# Shaping a nanobody against a replication initiator A domain protein

The target is a replication initiator A N-terminal domain-containing protein from Bacillota, and the sequence used here may represent just one of its domains. The site is largely helical, with a hydrophobic patch bordered by charged residues and a short stretch of loop.

Target sequence: MDERFSKLSVEAKLLYGLMLDRMGLSRTNGLIDSLNRVYIYFTLDEVMECFHCAREKANKLIAELDARGIGLIETKRQRMGKPNIIYVKDFSSCG

Starting nanobody (VHH) sequence: DVQLVESGGGLVQPGGSLRLSCAASESIFNSPFLAWYRQGPGEQRELVAVIFRRGGIFYADSVKGRFTISRDNAKNMVYLLMSNLRPEDTAVYYCNRGENSPWGQGTQVTVSS

A model of the two together, with the target as the first chain:
């Protein structure tokens, strides 16, 4: 196991696993960008619901995973009220 | 009403096996993930294994290769098959849908050398 991954909080590890789980659905549904990268939708509200936590905790979990932390996810903002998309990186690609 | 119940614990010799069961209400069973946790004497509760609704699985390093989590959707059951048990696996085992949800009473596993 990547030593950096072992330093994530338990709930951040679980969030990453949940996002990987959702990538399977995205592949089936063809959610692939113009560069042939699979993406998912995963809102902050969904994090709060999944972990039964407040917004501040949900933001902390995201921060552990994105560029502010380990860098296993990348969130891309979309315009005009479209939901953000998330790219999820494999552990092997991180190493 | 009780929303989840852990069972299947007991006393076992090192190297032995046990299967833990978690009976969950439909609402809890349909959570995005379900997990087994354990708490040893004088220790903090730790995550052991996770099963996600779409079939993804995660194990703590300490149990990887020895424990198997699974689910039975027809019975709303989650299982933890524990093999090659060690004294260090002695703990109360809990099933839950996350740390912030109410905990059950757990089921005691004791591995005596």
């Amino acid at each position: 196991m990547d030593e950096r991954f072992s330093k994530l909080s338990v709930e951040a590890k679980l969030l990453y696993g949940l996002m990987l789980d959702r990538m399977g659905l995205s592949r089936t549904n063809g959610l692939i960008d113009s560069l042939n990268r699979v993406y998912i939708y995963f809102t902050l509200d969904e994090v709060m619901e999944c972990f039964h936590c407040a917004r501040e905790k949900a933001n902390k979990l995201i921060a552990e995973l994105d560029a502010r932390g380990i860098g296993l996810i990348e969130t891309k903002r979309q315009r005009m009220g479209k939901p953000n998309i998330i790219y999820v990186k494999d552990f092997s690609s991180c190493g | 009403d009780v929303q989840l119940v852990e069972s299947g614990g007991g006393l076992v010799q090192p190297g032995g096996s046990l299967r833990l069961s978690c009976a969950a209400s439909e609402s809890i069973f349909n959570s995005p993930f379900l997990a087994w946790y354990r708490q040893g004497p004088g220790e903090q509760r730790e995550l052991v294994a996770v099963i996600f609704r779409r079939g993804g699985i995660f194990y703590a390093d300490s149990v990887k290769g020895r424990f198997t989590i699974s689910r039975d959707n027809a019975k709303n059951m989650v299982y933890l098959l524990m093999s090659n048990l060690r004294p260090e696996d002695t703990a109360v085992y809990y099933c839950n849908r996350g740390e912030n949800s109410p905990w059950g009473q757990g089921t005691q596993v004791t591995v005596s050398s």

Residues are numbered sequentially along each chain, without an antibody numbering scheme. All structures and binding effects described here are computed, and none has been measured.

The target's hydrophobic patch includes Val10, Leu14, Leu18, Cys50 and Phe51. The starting nanobody covers it with Pro32 and Phe33 of CDR1, Leu47 of the framework, and Val50 and Phe52 of CDR2. CDR2 also reaches target Asp21 and Leu25, while CDR3 lies near target Glu11 and His52. Each design is made from, and compared with, the current lead, which is initially the starting sequence.

## CDR1, CDR3 and the hydrophobic patch

The first design puts alanine in place of Ser101, and predicted affinity is essentially unchanged. This CDR3 serine only grazes target His52, and alanine makes no lasting contact, so the hydroxyl appears to contribute little in this setting. The lead keeps serine.

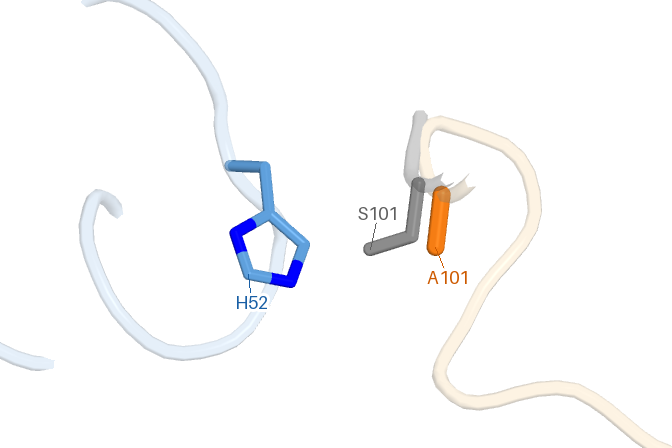
Alanine (orange) in place of Ser101 (gray), with target His52 (blue). Throughout, dashed lines are the polar contacts of just the one model drawn; the discussion ignores those that don't recur across predictions.

Tyrosine in place of Pro32 gives a predicted loss. The CDR1 proline rests against target Leu18 and Cys50, whereas the variant cannot be placed reliably on the target. A large aromatic ring may fit this spot poorly, or the loop may need proline's rigidity.

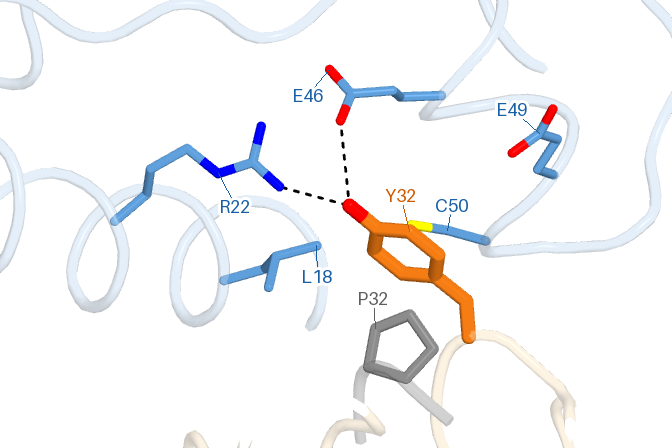
Tyrosine in place of Pro32, with target Leu18, Arg22, Glu46, Glu49 and Cys50.

With aspartate in place of Glu99, predicted affinity decreases sharply. The CDR3 glutamate sits near the like charge of target Glu11, and aspartate keeps that charge on a shorter side chain. No dependable complex emerges, and the original contacts do not explain so large an effect.

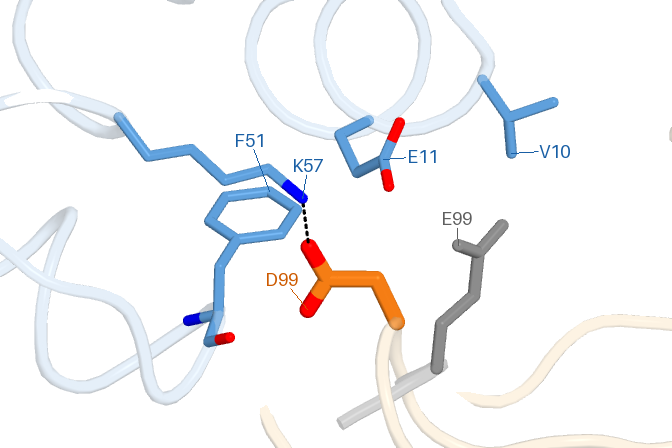
Aspartate in place of Glu99, with target Val10, Glu11, Phe51 and Lys57.

Proline in place of Phe58 is expected to hurt badly. The CDR2 phenylalanine lies against target Phe5, and the variant has no well-defined binding mode. Proline removes the aromatic ring, but it also restricts the backbone and lacks an amide hydrogen, which may disturb the local fold.

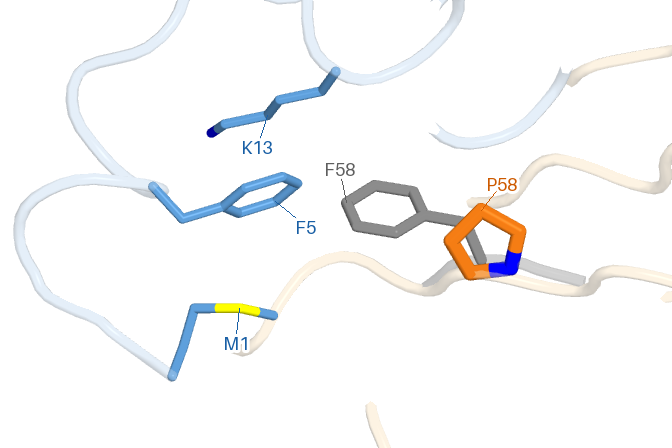
Proline in place of Phe58, overlaid on the lead's pose, with target Met1, Phe5 and Lys13.

Isoleucine in place of Phe33 decreases predicted affinity. In the lead, this CDR1 ring contacts target Leu14 and Phe51; with isoleucine, the nanobody's position becomes uncertain. Both side chains are hydrophobic, so the difference probably lies in the ring's reach and flat shape.

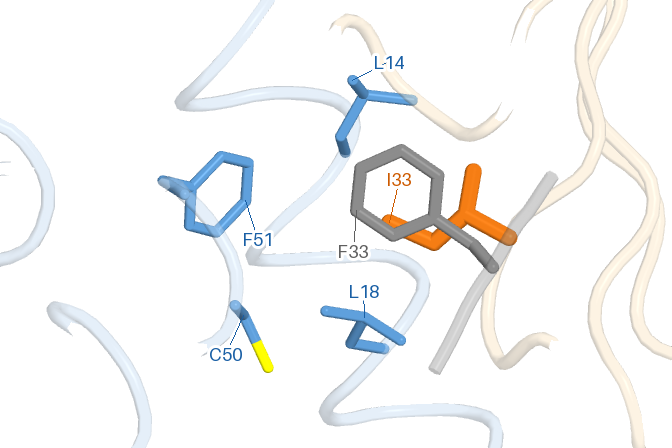
Isoleucine in place of Phe33, with target Leu14, Leu18, Cys50 and Phe51.

## The center and edges of the site

Asparagine in place of Arg54 brings a large predicted loss. This CDR2 arginine makes a backbone hydrogen bond to target Asp21 and lies along target Asp21 and Leu25, although its charge is close to target Arg22. The variant yields no trustworthy complex. Asparagine removes the like charge but may be too short and polar to preserve the packing.

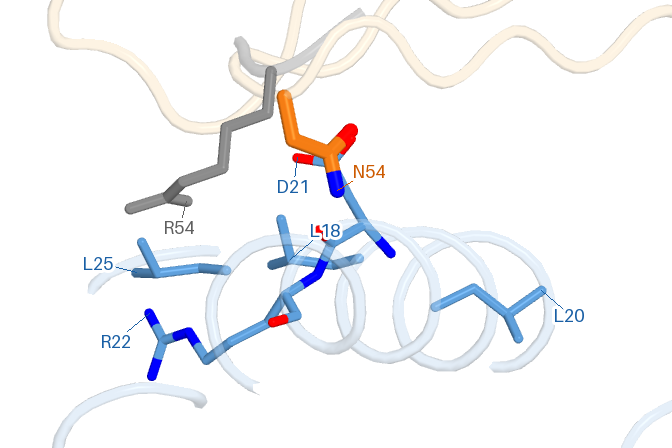
Asparagine in place of Arg54, overlaid on the lead's pose, with target Asp21, Arg22 and Leu25.

Valine in place of Phe58 is expected to hurt. The ring that meets target Phe5 is gone, and the model settles on no clear arrangement. A small, branched hydrocarbon may give up that contact without offering anything in exchange.

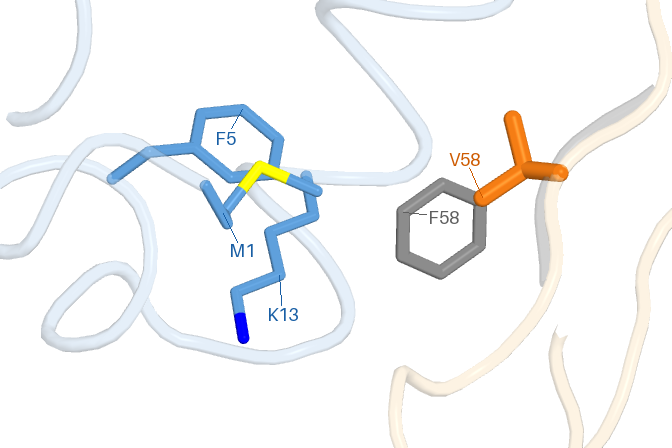
Valine in place of Phe58, overlaid on the lead's pose, with target Met1, Phe5 and Lys13.

Histidine in place of Gly98 leaves predicted affinity about level. The CDR3 glycine has no consistent partner, whereas histidine contacts target Phe51 and His52, and the nanobody's Asn100 gains a hydrogen bond to the backbone of target His52. The cost of burying polar groups or reshaping the loop may offset these additions. The substitution is not carried forward.

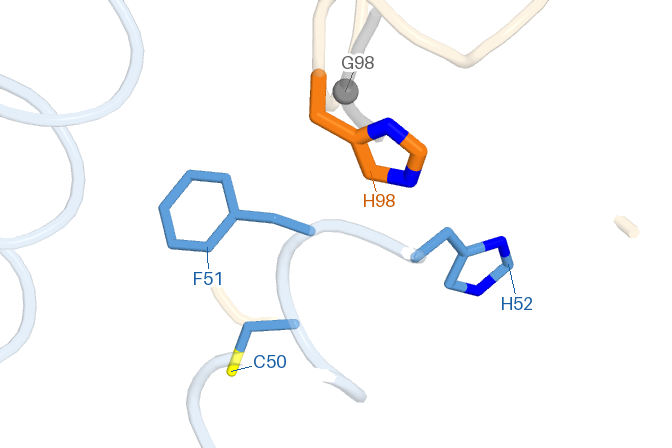
Histidine in place of Gly98, with target Cys50, Phe51 and His52.

With valine in place of Phe33, predicted affinity decreases steeply. The ring spanning target Leu14 and Phe51 is removed, and the binding mode is unresolved. Valine is smaller than isoleucine and fares worse, consistent with a need for enough hydrophobic surface to reach both partners.

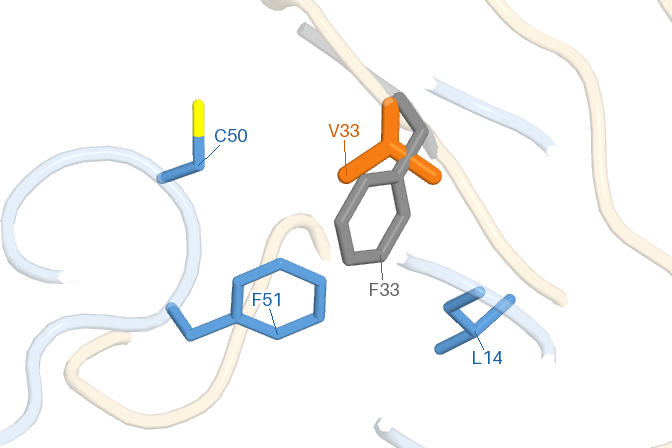
Valine in place of Phe33, overlaid on the lead's pose, with target Leu14, Cys50 and Phe51.

## CDR2 and the helix around target Asp21

Leucine in place of Arg53 is predicted to be roughly neutral. Either residue only brushes target Asp21, suggesting that this side chain matters little to the interface. The nanobody's Arg97 picks up a contact with target His52, to no evident benefit, and the starting sequence remains the current lead.

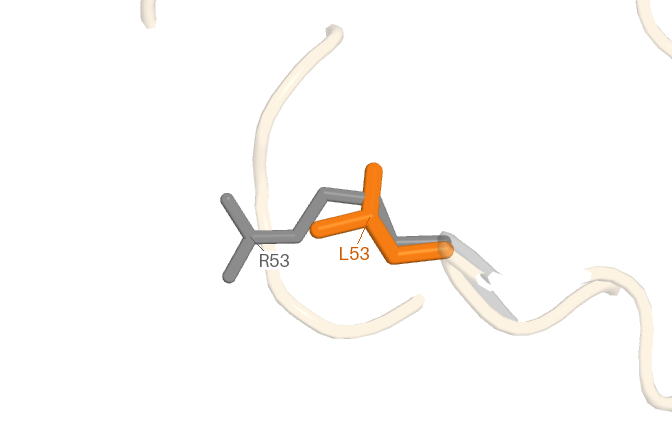
Leucine in place of Arg53, with no target residue near enough to be drawn.

Tyrosine in place of Arg54 increases predicted affinity, and this design becomes the current lead. Tyrosine preserves the backbone hydrogen bond to target Asp21 and the packing against target Asp21 and Leu25, without placing a positive charge beside target Arg22. The nanobody's Arg53 and Gly55 also gain backbone hydrogen bonds to target Asp21. Set beside the asparagine result, this suggests that a neutral residue is useful here if it is large enough to maintain the packing.

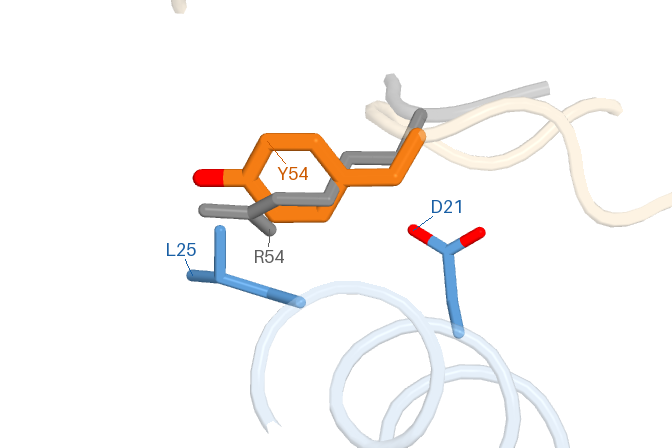
Tyrosine in place of Arg54, with target Asp21 and Leu25.

Arginine in place of Gly56 gives a predicted gain and joins Tyr54 in the lead. Glycine offers only a backbone hydrogen bond to target Asp21. Arginine retains it and adds packing against target Leu20 and Asp21. Its long side chain probably helps by covering helix surface that glycine cannot reach. A positive charge may also suit the nearby aspartate, although no salt bridge is seen.

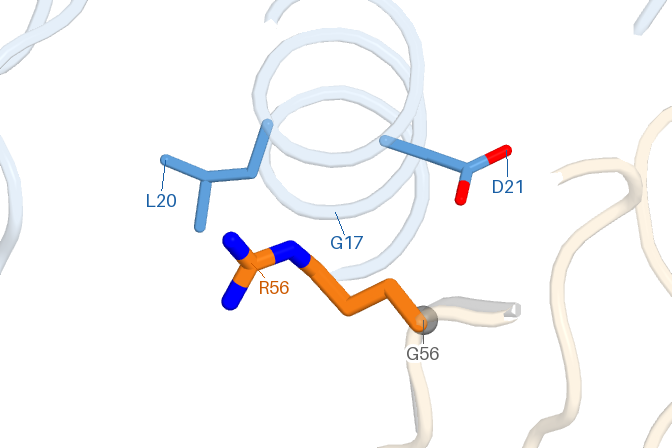
Arginine in place of Gly56, with target Gly17, Leu20 and Asp21.

The next design combines tryptophan in place of Phe33, glycine in place of Phe52 and tyrosine in place of Phe58. The predicted loss is large. In the current lead, Phe33 contacts target Leu14, Leu18 and Phe51; Phe52 covers target Leu14, Gly17, Leu18 and Asp21; and Phe58 now lies against target Gly17 and Leu20. The variant has no reliable placement. Removing the central Phe52 ring is a plausible cause, but the substitutions cannot be judged separately.

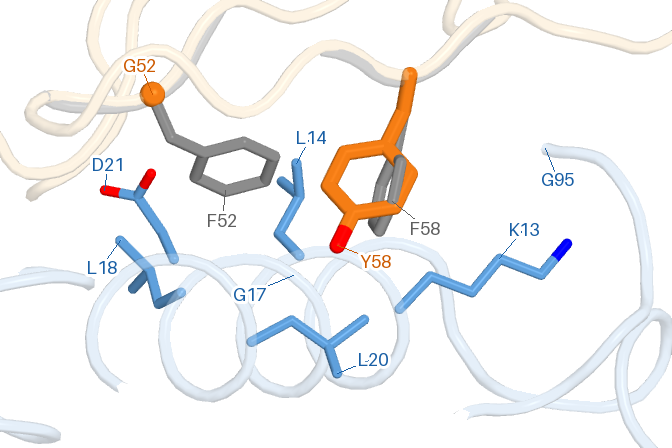
Tyrosine in place of Phe58 and glycine in place of Phe52, overlaid on the lead's pose, with target Leu14, Gly17, Leu18, Leu20 and Asp21.

Serine in place of Arg53, arginine in place of Tyr54 and histidine in place of Gly98 together decrease predicted affinity. Position 53 loses its backbone hydrogen bond to target Asp21, Arg54 keeps the contacts that tyrosine makes, and His98 only skims target Cys50 and His52. Elsewhere, contact with target Leu18 passes from the nanobody's Phe33 to its Pro32, and its Arg56 gains a hydrogen bond to the backbone of target Leu20. Reversing the tyrosine substitution likely contributes, though this design does not isolate it.

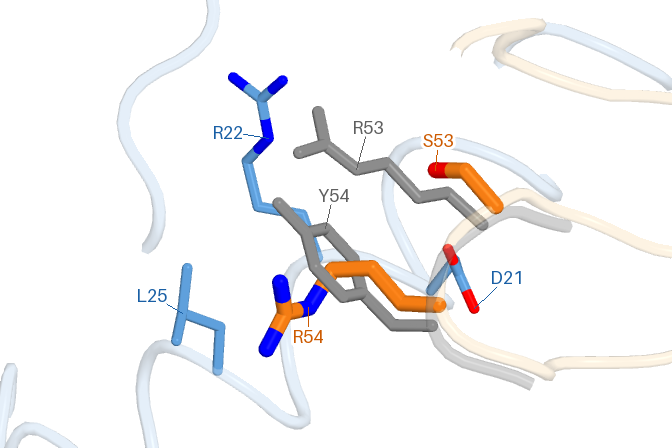
Arginine in place of Tyr54 and serine in place of Arg53, with target Asp21, Arg22 and Leu25.

Aspartate in place of Phe58 is expected to help, and it is carried forward. The ring's packing against target Gly17 and Leu20 gives way to a glancing contact with that glycine, which the nanobody's Arg56 now covers. These contacts do not fully explain the result. Aspartate may leave room for Arg56 or complement nearby target Lys13. Proline and valine were tested in a lead without Tyr54 and Arg56, so the preference may depend on those neighbors.

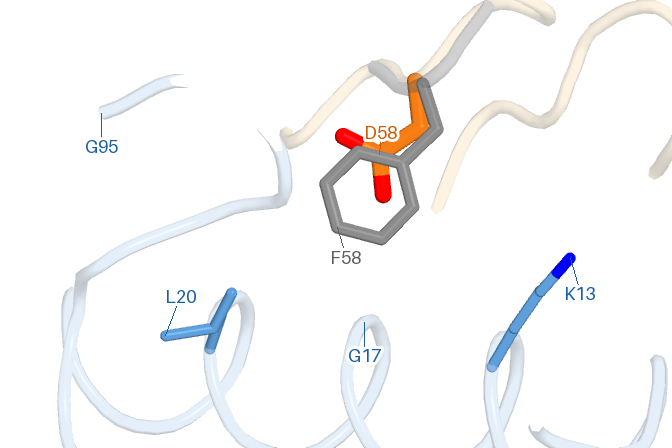
Aspartate in place of Phe58, with target Lys13, Gly17, Leu20 and Gly95.

## Across the three CDR loops

Isoleucine in place of each of Ser31, Arg53 and Arg97 produces a predicted gain, and all three enter the lead. Their direct contacts hardly change: position 31 has no stable partner, position 53 only brushes target Asp21 before and after, and position 97 adds a light touch on target His52 to one on target Cys50. Contact with target Leu18 shifts from the nanobody's Phe33 to its Pro32. The contacts offer no clear explanation, and no single isoleucine can take the credit.

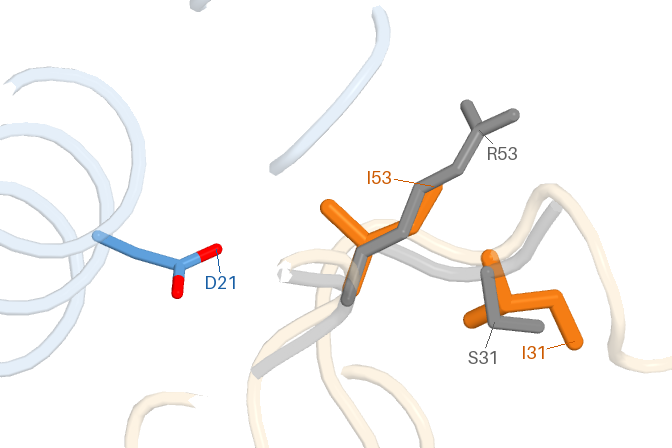
Isoleucine in place of Arg53 and of Ser31, with target Asp21.

With tryptophan in place of Pro32, serine in place of Arg56 and tyrosine in place of Ser101, predicted affinity decreases greatly. In the lead, Pro32 meets target Leu18 and Cys50, Arg56 covers target Gly17, Leu20 and Asp21, and Ser101 now forms a hydrogen bond with target His52. The variant's binding geometry is uncertain. Crowding at position 32 would echo the earlier tyrosine result, but either of the other substitutions could also contribute.

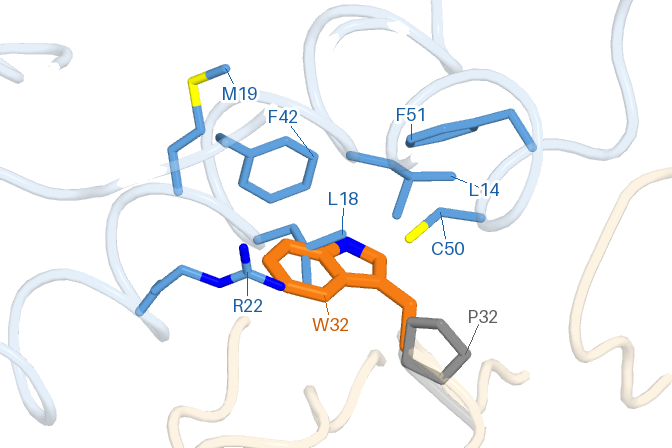
Tryptophan in place of Pro32, overlaid on the lead's pose, with target Leu18, Arg22, Cys50 and Phe51.

Serine in place of Phe52, valine in place of Arg56 and valine in place of Ile97 are together expected to hurt severely. No convincing complex is found. Ile97 is peripheral, whereas Phe52 and Arg56 jointly cover the target helix from Leu14 to Asp21. Shortening those two side chains is the likelier cause, although their shares are unknown.

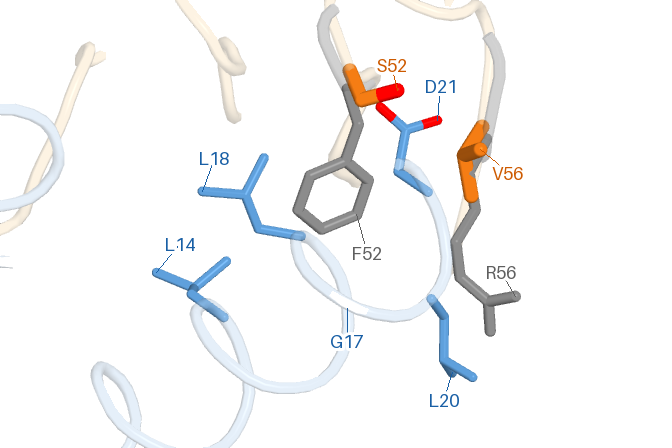
Serine in place of Phe52 and valine in place of Arg56, overlaid on the lead's pose, with target Leu14, Gly17, Leu18, Leu20 and Asp21.

Tryptophan in place of Phe33, asparagine in place of Tyr54 and lysine in place of Asn100 give a large predicted loss. The lead uses Phe33 against target Leu14 and Phe51, Tyr54 against target Asp21 and Leu25, and Asn100 for hydrogen bonds to target Glu11 and the backbone of target Phe51. The variant cannot be positioned with certainty. Asparagine at 54 has already fared poorly alone, so this design says little about tryptophan or lysine individually.

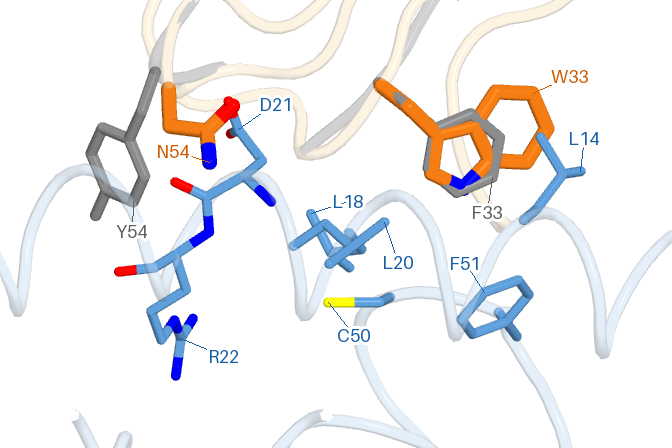
Tryptophan in place of Phe33 and asparagine in place of Tyr54, overlaid on the lead's pose, with target Leu14, Leu18, Asp21 and Phe51.

## The complete interface

The best design overall carries Ile31, Ile53, Tyr54, Arg56, Asp58 and Ile97. Its predicted affinity is far higher than that of the starting nanobody, and its interface is modelled with confidence.

Final sequence: DVQLVESGGGLVQPGGSLRLSCAASESIFNIPFLAWYRQGPGEQRELVAVIFIYGRIDYADSVKGRFTISRDNAKNMVYLLMSNLRPEDTAVYYCNIGENSPWGQGTQVTVSS

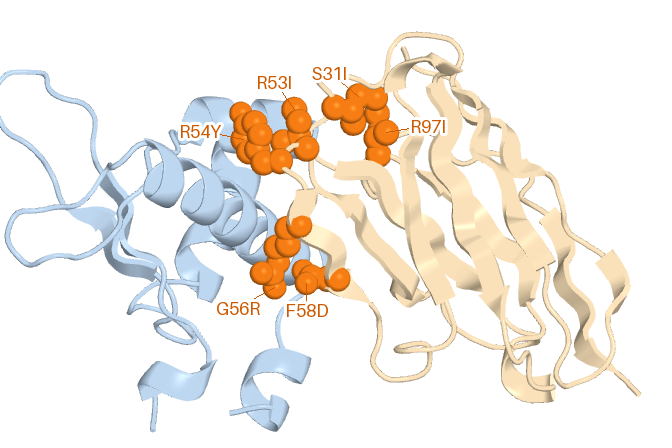
The whole final complex, with the target in pale blue, the nanobody in pale orange and the side chains that differ from the start as orange spheres.

The predictions favor a binder that covers the target's hydrophobic patch with a compact proline at 32 and phenylalanines at 33 and 52, although position 52 is varied only in combinations. The nanobody's Leu47 and Val50 complete this surface and remain untested. In CDR3, the predictions favor glutamate over aspartate at 99, while Asn100 and Ser101 supply modelled hydrogen bonds.

Around target Asp21, the favored arrangement has backbone hydrogen bonds from nanobody positions 54 to 56, a large neutral side chain at 54 reaching target Leu25, and a long arginine at 56 reaching target Leu20. With those in place, aspartate is preferred to phenylalanine at 58. The isoleucines at 31, 53 and 97 are supported only as a group. The choices that the predictions argue against are a bulky aromatic at 32, a smaller branched side chain at 33, asparagine at 54, proline or valine at 58, and combinations that strip away the packing at 52 or 56.